# Designing a nanobody against BolA

The target is the cell division protein BolA from Gammaproteobacteria, or possibly one domain of it.

Target sequence: MMHNTKRIDLIRQKLQNALNPTLLEIADESYLHKGHIGAKSGAGHFALTITASQLNNLSKVAAHQLIYSALADMIPTEIHALKIKIQS

Starting nanobody: QWQLVESGGGLVQAGGSLRLSCTASGFEKTVLFMGWYRQTAGNEREWVAFIWSDDRKWYADSVKGRFTISRDNAKNTVYLQMNSLKPEDTAVYYCAASKFDEFDFSWGQGTPVTVSS

Predicted complex (target, then binder):
């Protein structure tokens, strides 16, 4: 199990390698859940904002599929919850 | 909270087949995907197969060509047909689901699969 700063670095690396985004912001939302059961377990809650050319012409479902595919080996152990905002 | 109930696990010889089922209830929002993970003792859970809300199907490289995921929307049930089973497929198989726009994974209790050599 990784510290959340290391998890953010790894998420960034995997998305950069898979999608080569022009915008990639990653927020650790685990702090927002402190005092809740999920935050005490160390489960990773992250929010992404991403722009990448591969996502531009995809349906919302297909775009989520590409992002999840890039992060599949981190789920569920390192990424428990993931909010995704795709900016065109 | 979603309830996910797996069934269909058991003991099978290498080269054999099993069909896992996962029935979902308690859904208040549109499901983004349903799928399967598996876990061996002392290891992390690994992704096996997903079926998305648009019926696209994804498989881990280790199971491509041997496993098939499918869905019966009338029964809110997802199936994993596992063919040509190998001893390395031995694991507890967990059904998982994620809501659209809310990305907390919900998990079933797990169904054990043992593949003997």
């Amino acid at each position: 199990m990784m510290h959340n700063t290391k998890r953010i670095d790894l998420i960034r690396q995997k998305l950069q390698n898979a999608l080569n985004p022009t915008l990639l912001e990653i927020a650790d939302e685990s702090y927002l859940h402190k005092g809740h059961i999920g935050a005490k377990s160390g489960a990773g809650h992250f929010a992404l904002t991403i722009t990448a050319s591969q996502l531009n012409n995809l349906s919302k479902v297909a775009a989520h599929q590409l992002i999840y595919s890039a992060l599949a080996d981190m789920i569920p152990t390192e990424i428990h919850a993931l909010k995704i905002k795709i900016q065109s | 909270q979603w309830q996910l109930v797996e069934s269909g696990g058991g003991l099978v010889q290498a080269g054999g087949s099993l069909r896992l089922s996962c029935t979902a209830s308690g859904f208040e929002k549109t499901v983004l995907f349903m799928g399967w993970y598996r876990q061996t003792a002392g290891n992390e859970r690994e992704w096996v197969a997903f079926i998305w809300s648009d019926d696209r199907k994804w498989y881990a490289d280790s199971v491509k060509g041997r496993f098939t995921i499918s869905r019966d929307n009338a029964k809110n049930t997802v199936y994993l047909q596992m063919n040509s089973l190998k001893p390395e497929d031995t694991a507890v198989y967990y059904c998982a689901a994620s809501k659209f726009d809310e990305f907390d994974f919900s998990w079933g209790q797990g169904t054990p699969v043992t593949v003997s050599s």

The site on BolA comprises a helical face from Lys60 to Ala72, a loop bearing Ile75, Pro76, Thr77 and His80, and a strand from Ala81 to Ile84. All structures and outcomes here are computed predictions, not assay results.

Each candidate mutates the parent, meaning the best nanobody so far, and is compared with it. Numbering is sequential along each chain, and CDR1 to CDR3 are the nanobody's binding loops.

## Candidate 1

In CDR3, Phe103 rests against target Ala81, Leu82 and Lys83. What follows from changing phenylalanine 103 to isoleucine?

The mutation is predicted to stabilize the complex and is carried forward. Ile103 contacts target Tyr68 and Ile84 and forms a backbone-to-backbone hydrogen bond with Leu82, while binder Asp104 gains contact with target Ala81. Isoleucine's shape probably fits between helix and strand, letting the backbones pair.

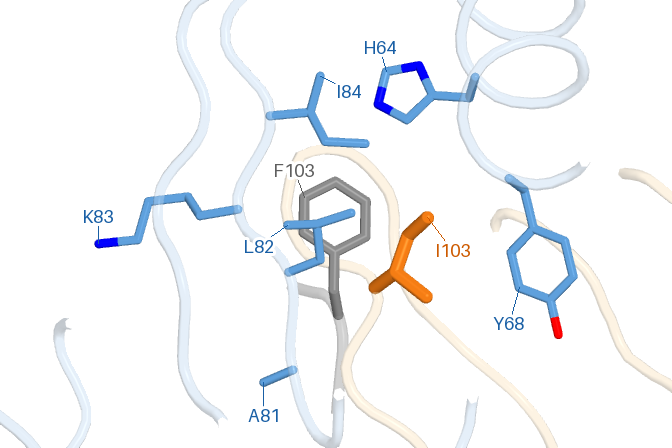
Phenylalanine 103 (gray) to isoleucine (orange), with target residues including Tyr68, Leu82 and Ile84 in blue. Throughout, dashed lines are the polar contacts of just the one model drawn; the text goes by what most predictions agree on, which may be fewer bonds.

## Candidate 2

CDR2's Trp58 lies against target Gln65, Tyr68 and Ser69; in CDR3, Glu102 grazes the strand and Ile103 bridges strand and helix. What about tryptophan 58 to threonine, glutamate 102 to tryptophan and isoleucine 103 to phenylalanine?

This candidate is expected to be a weaker binder. It cannot be placed reliably, though losing an aromatic face and undoing the previous gain may both contribute.

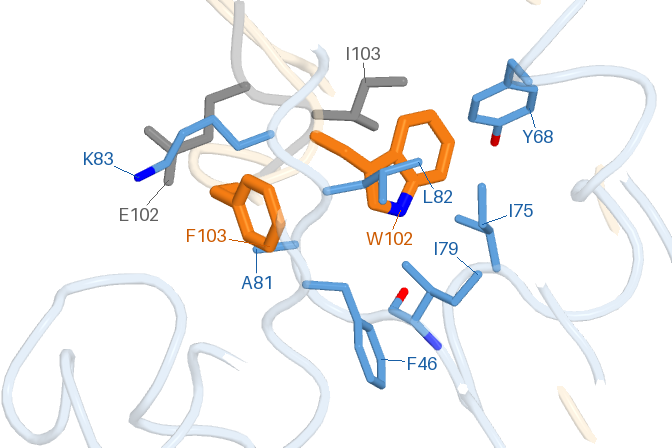
Isoleucine 103 to phenylalanine and glutamate 102 to tryptophan, overlaid on the parent's pose near target Tyr68 and Lys83.

## Candidate 3

CDR3's Asp101 forms a salt bridge with target Lys60, and its Phe105 contacts target Tyr68, Ile75 and Pro76. How do aspartate 101 to valine and phenylalanine 105 to methionine fare?

Together they are predicted to be damaging. The binding geometry is uncertain, but the missing charge or ring could be responsible.

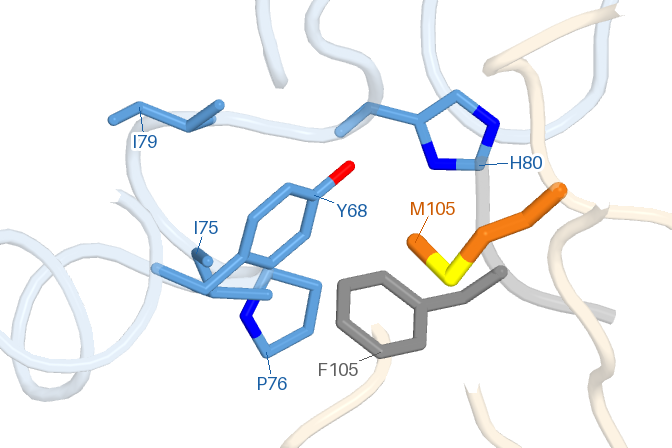
Phenylalanine 105 to methionine, near target Tyr68, Ile75 and Pro76.

## Candidate 4

CDR2's Trp52 covers target Val61, Gln65 and Tyr68, sharing the last with binder Ile103. What comes of tryptophan 52 to threonine with isoleucine 103 to methionine?

The pair is predicted to destabilize the complex greatly. No dependable pose emerges; threonine may cover too little helix, and flexible methionine may fit less snugly.

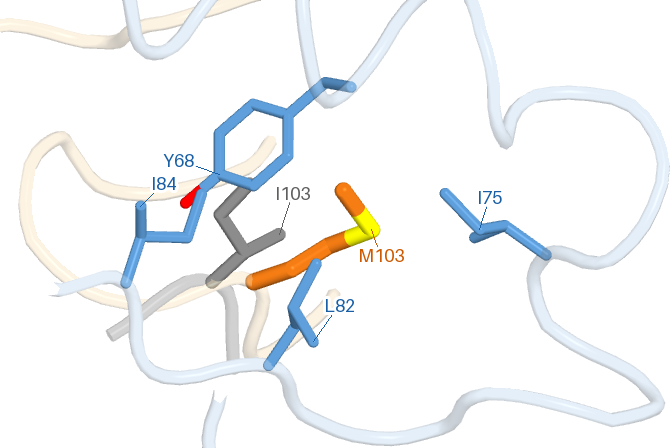
Isoleucine 103 to methionine, among target Tyr68, Ile75, Leu82 and Ile84.

## Candidate 5

Binder Glu102 only brushes target Leu82 and Lys83, while neighboring Ile103 bonds to that strand. What if we change glutamate 102 to tyrosine and isoleucine 103 to leucine?

A much weaker binder is expected, with no clear placement. Leucine branches differently from isoleucine, which could matter, but neither mutation is tested alone.

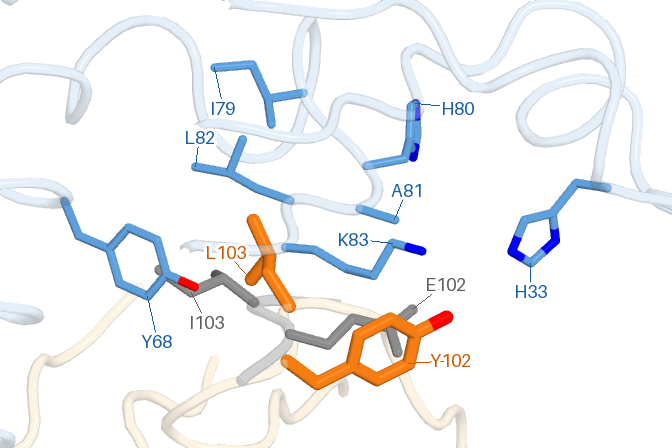
Isoleucine 103 to leucine and glutamate 102 to tyrosine, near target Tyr68, Leu82 and Lys83.

## Candidate 6

Binder Trp52 sits on the helix, and CDR3's Asp104 touches target Ala81. What is the effect of tryptophan 52 to aspartate with aspartate 104 to proline?

It is predicted to be severely damaging, and the pose is unresolved. A charge replacing a broad ring may spoil packing, and proline may constrain CDR3 awkwardly.

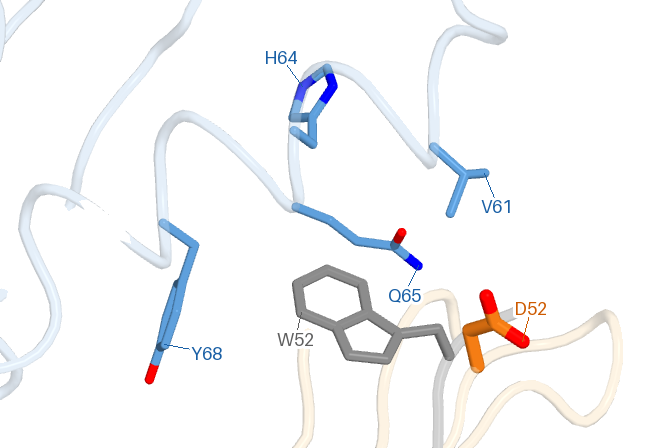
Tryptophan 52 to aspartate, superimposed on the parent's pose by target Val61, Gln65 and Tyr68.

## Candidate 7

CDR1's Phe33 contacts target Tyr68, whereas CDR2's Lys57 has no consistent partner on BolA. What results from phenylalanine 33 to valine and lysine 57 to threonine?

They are predicted to stabilize the complex greatly, and this becomes the parent. Neither new residue steadily touches BolA. However, binder Asp101 gains backbone hydrogen bonds with target His64 and Ile84, and binder Ile103 reaches target Ile75. Removing the ring may let CDR3 settle closer, although the two mutations' effects cannot be separated.

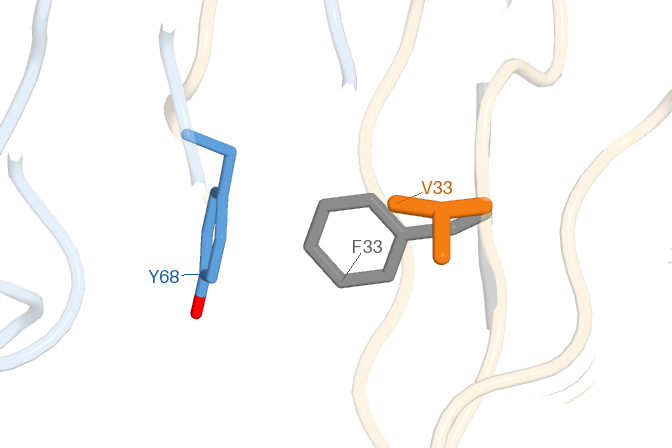
Phenylalanine 33 to valine, with target Tyr68.

## Candidate 8

CDR1's Glu28 makes no lasting contact, binder Trp52 covers the helix, and binder Glu102 now leans on target Lys83. How do glutamate 28 to threonine, tryptophan 52 to phenylalanine and glutamate 102 to tyrosine perform?

This is expected to be a far weaker binder. Thr28 stays uninvolved and Phe52 loses target Val61, while Tyr102 spreads along the strand and binder Leu32, Val33 and Tyr37 gain contacts. These changes do not explain so large a decline.

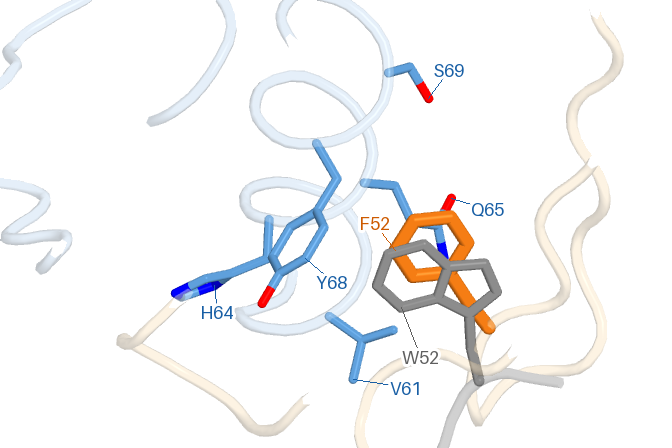
Tryptophan 52 to phenylalanine, near target Val61, Gln65 and Tyr68.

## Candidate 9

Binder Glu102 meets target Lys83, and binder Phe105 meets target Tyr68 and Ile75. What happens with glutamate 102 to tyrosine and phenylalanine 105 to leucine?

The combination is predicted to destabilize the complex. Tyr102 spans target Ala81 to Lys83, but Leu105 only skims the surface, suggesting that lost packing at 105 outweighs any gain on the strand.

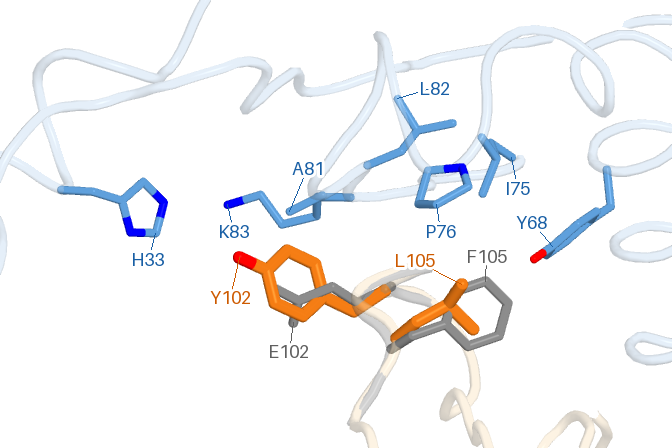
Glutamate 102 to tyrosine and phenylalanine 105 to leucine, near target Tyr68, Ile75 and Lys83.

## Candidate 10

CDR2's Arg56 hydrogen-bonds to target Gln65, while binder Ile103 and Phe105 share target Tyr68 and Ile75. What about arginine 56 to tyrosine, isoleucine 103 to valine and phenylalanine 105 to methionine?

The trio is predicted to be highly damaging. Without a trustworthy pose, a loosened hydrophobic cluster is only a possible cause.

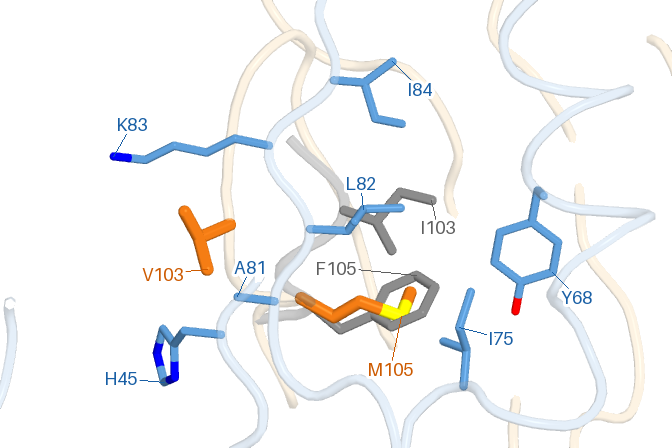
Isoleucine 103 to valine and phenylalanine 105 to methionine, overlaid on the parent's pose near target Tyr68 and Ile75.

## Candidate 11

CDR2's Ser53 grazes target Val61, and binder Ile103 nestles among target Tyr68, Ile75, Leu82 and Ile84. What follows from serine 53 to tyrosine and isoleucine 103 to valine?

Much weaker binding is expected, with the placement left in doubt. Valine may underfill the hydrophobic space, or tyrosine may disturb CDR2.

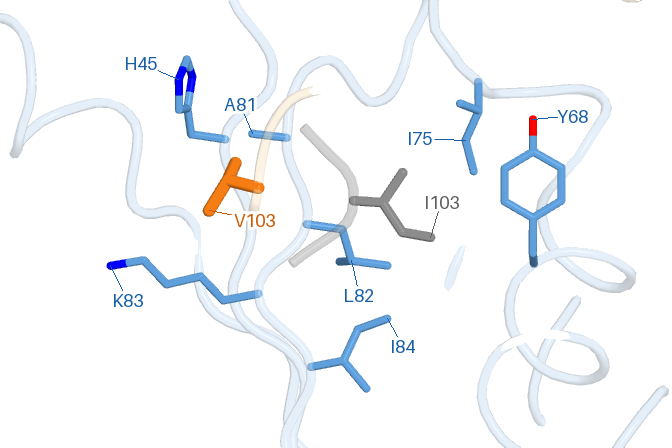
Isoleucine 103 to valine, laid over the parent's pose among target Tyr68, Leu82 and Ile84.

## Candidate 12

Given that binder Ser53 scarcely reaches target Val61, what does serine 53 to leucine do alone?

It is predicted to destabilize the complex sharply, and no convincing pose is found. Serine's marginal contact does not explain why this parent is so sensitive.

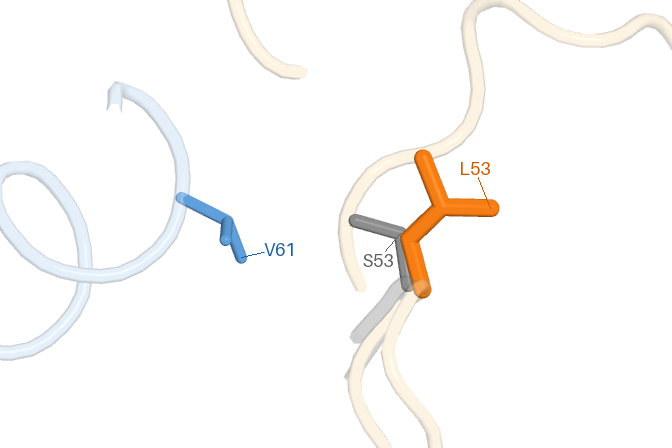
Serine 53 to leucine, superimposed on the parent's pose beside target Val61.

## Candidate 13

Binder Trp52 covers target Val61, Gln65 and Tyr68, and binder Asp101 bonds with target Lys60, His64 and Ile84. How do tryptophan 52 to phenylalanine and aspartate 101 to glutamate fare?

They are predicted to be damaging. Glu101 keeps those bonds, and binder Leu32, Val33 and Tyr37 add contacts, but Phe52 misses target Val61. Reduced helix coverage may be the cost.

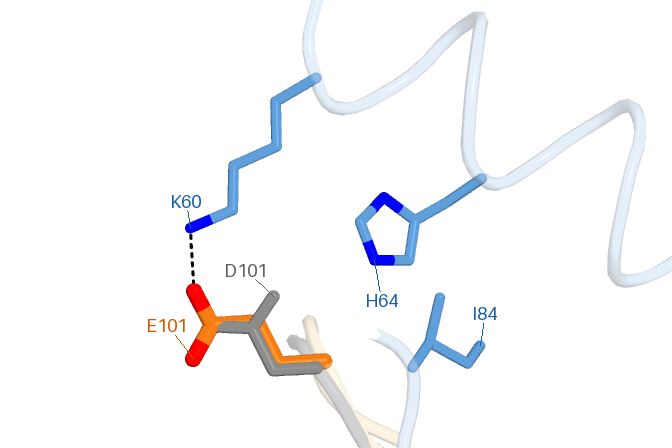
Aspartate 101 to glutamate, with target Lys60, His64 and Ile84.

## Candidate 14

Binder Arg56 bonds to target Gln65, and binder Phe105 rests on target Tyr68 and Ile75. What comes of arginine 56 to lysine with phenylalanine 105 to asparagine?

The result is expected to be a far weaker binder. Its orientation is uncertain, but small, polar asparagine seems a poor match for that hydrophobic patch.

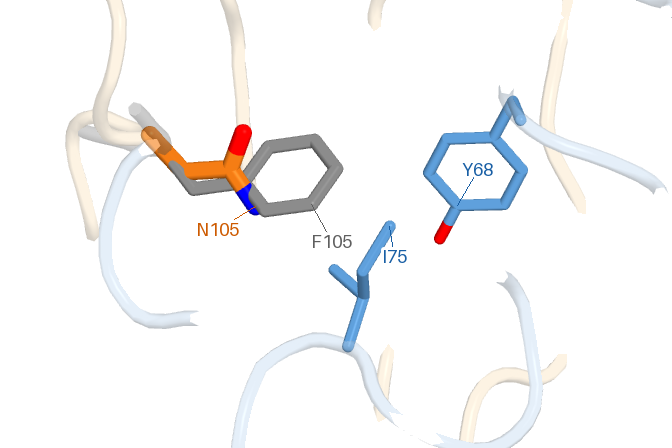
Phenylalanine 105 to asparagine, overlaid on the parent's pose by target Tyr68 and Ile75.

## Candidate 15

CDR3's Phe100 touches target Lys60 and Val61, and its Glu102 touches target Lys83. What about phenylalanine 100 to tryptophan and glutamate 102 to histidine?

Strong destabilization is predicted, without a reliable pose. Tryptophan may be too bulky here, though histidine could also be at fault.

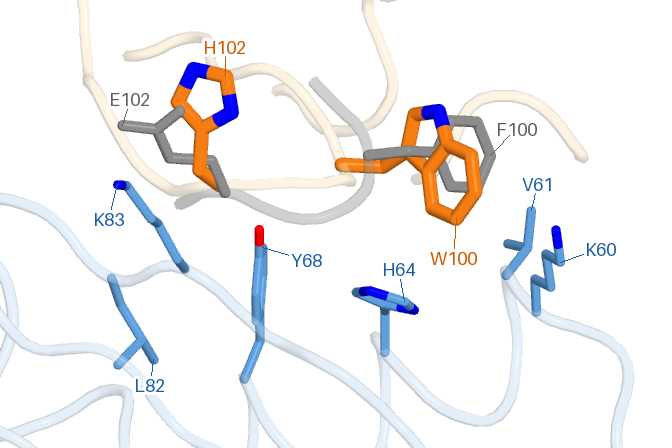
Phenylalanine 100 to tryptophan and glutamate 102 to histidine, near target Lys60, Val61 and Lys83.

## Candidate 16

Binder Phe100 lies on the helix, and binder Ile103 sits between helix and strand. What results from phenylalanine 100 to tyrosine and isoleucine 103 to tryptophan?

The pair is predicted to be very damaging. Tyr100 adds target His64, but Trp103 shifts to target Glu29, His45 and Lys83. Binder Asp101 loses both backbone hydrogen bonds, and binder Asp104 trades target Ala81 for His45. Tryptophan probably cannot fit isoleucine's space and displaces CDR3.

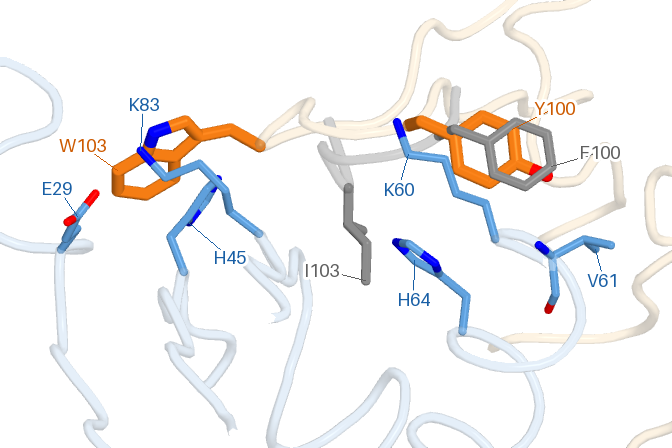
Isoleucine 103 to tryptophan and phenylalanine 100 to tyrosine, with the parent laid onto the new pose near target Glu29, His45 and His64.

## Candidate 17

Binder Trp52 and Phe100 share target Val61, while binder Glu102 contacts target Lys83. How do tryptophan 52 to phenylalanine, phenylalanine 100 to leucine and glutamate 102 to tyrosine perform?

They are predicted to be advantageous, and all three are kept. Leu100 contacts target Lys60, Val61 and His64 and makes a backbone hydrogen bond to Tyr68. Phe52 retains target Val61, and Tyr102 lines the strand. Binder Val33 and Tyr37 gain target Tyr68 and Ile75 respectively, although binder Leu32 loses its helix contacts and Arg56 its hydrogen bond.

Leucine may let the other two residues seat better than in candidate 8, but that candidate also differs at position 28.

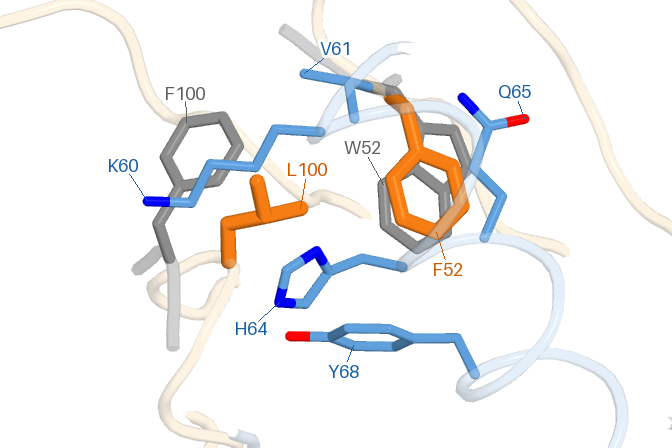
Phenylalanine 100 to leucine and tryptophan 52 to phenylalanine, near target Val61, His64 and Tyr68.

## Candidate 18

CDR1's Lys29 has no persistent contact, and binder Arg56 now simply rests against target Gln65. What happens with lysine 29 to valine and arginine 56 to glycine?

This is expected to be a stronger binder and becomes the parent. Val29 makes no steady contact and Gly56 hardly reaches target Gln65, so the contacts leave the gain unexplained.

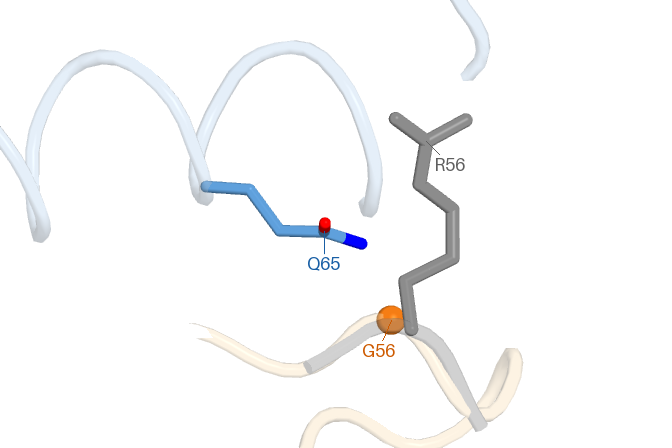
Arginine 56 to glycine, with target Gln65.

## Candidate 19

Binder Ser53 brushes target Val61, while binder Asp101 now touches target His64 and pairs with the backbone of Ile84. What follows from serine 53 to leucine and aspartate 101 to glutamate?

They are predicted to be tolerated, with essentially no change, so the parent stays. Leu53 settles on target Val61, and Glu101 adds a salt bridge to target Lys60 without net benefit. The contrast with candidate 12 suggests that leucine's effect depends on the surrounding sequence.

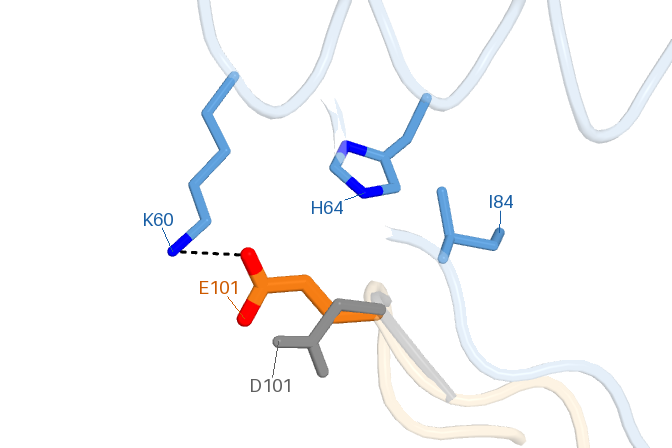
Aspartate 101 to glutamate, beside target Lys60, His64 and Ile84.

## What BolA wants from a binder

Candidate 18 is the best overall, with a confidently modelled interface and far stronger predicted binding than the starting nanobody. Its new residues are Val29, Val33, Phe52, Gly56, Thr57, Leu100, Tyr102 and Ile103.

Final sequence: QWQLVESGGGLVQAGGSLRLSCTASGFEVTVLVMGWYRQTAGNEREWVAFIFSDDGTWYADSVKGRFTISRDNAKNTVYLQMNSLKPEDTAVYYCAASKLDYIDFSWGQGTPVTVSS

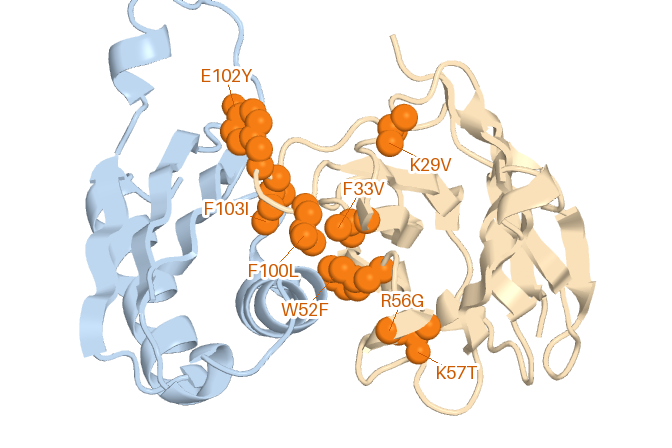
The final complex, with BolA pale blue, the nanobody pale orange and side chains that differ from the start as orange spheres.

The predictions favor a CDR3 whose backbone pairs with BolA's strand, through binder positions 101 and 103. Isoleucine at 103, the only gain isolated by a single mutation, fills the space among target Tyr68, Ile75, Leu82 and Ile84. Around it, the favored binder has an acidic residue at 101, phenylalanine at 105 against target Ile75, and the combination of Leu100, Tyr102 and Phe52. Aromatic residues at binder positions 52 and 58 cover the helix, while framework Tyr37 holds the target's loop. Smaller side chains at binder positions 33 and 56 are also favored, each alongside another mutation.

The predictions discourage replacing binder Ile103, removing the rings at 52, 58 or 105, and enlarging residue 100, although all these warnings come from combined mutations. Additional contacts alone do not ensure stronger predicted binding, so each mutation needs judging in the nanobody that carries it.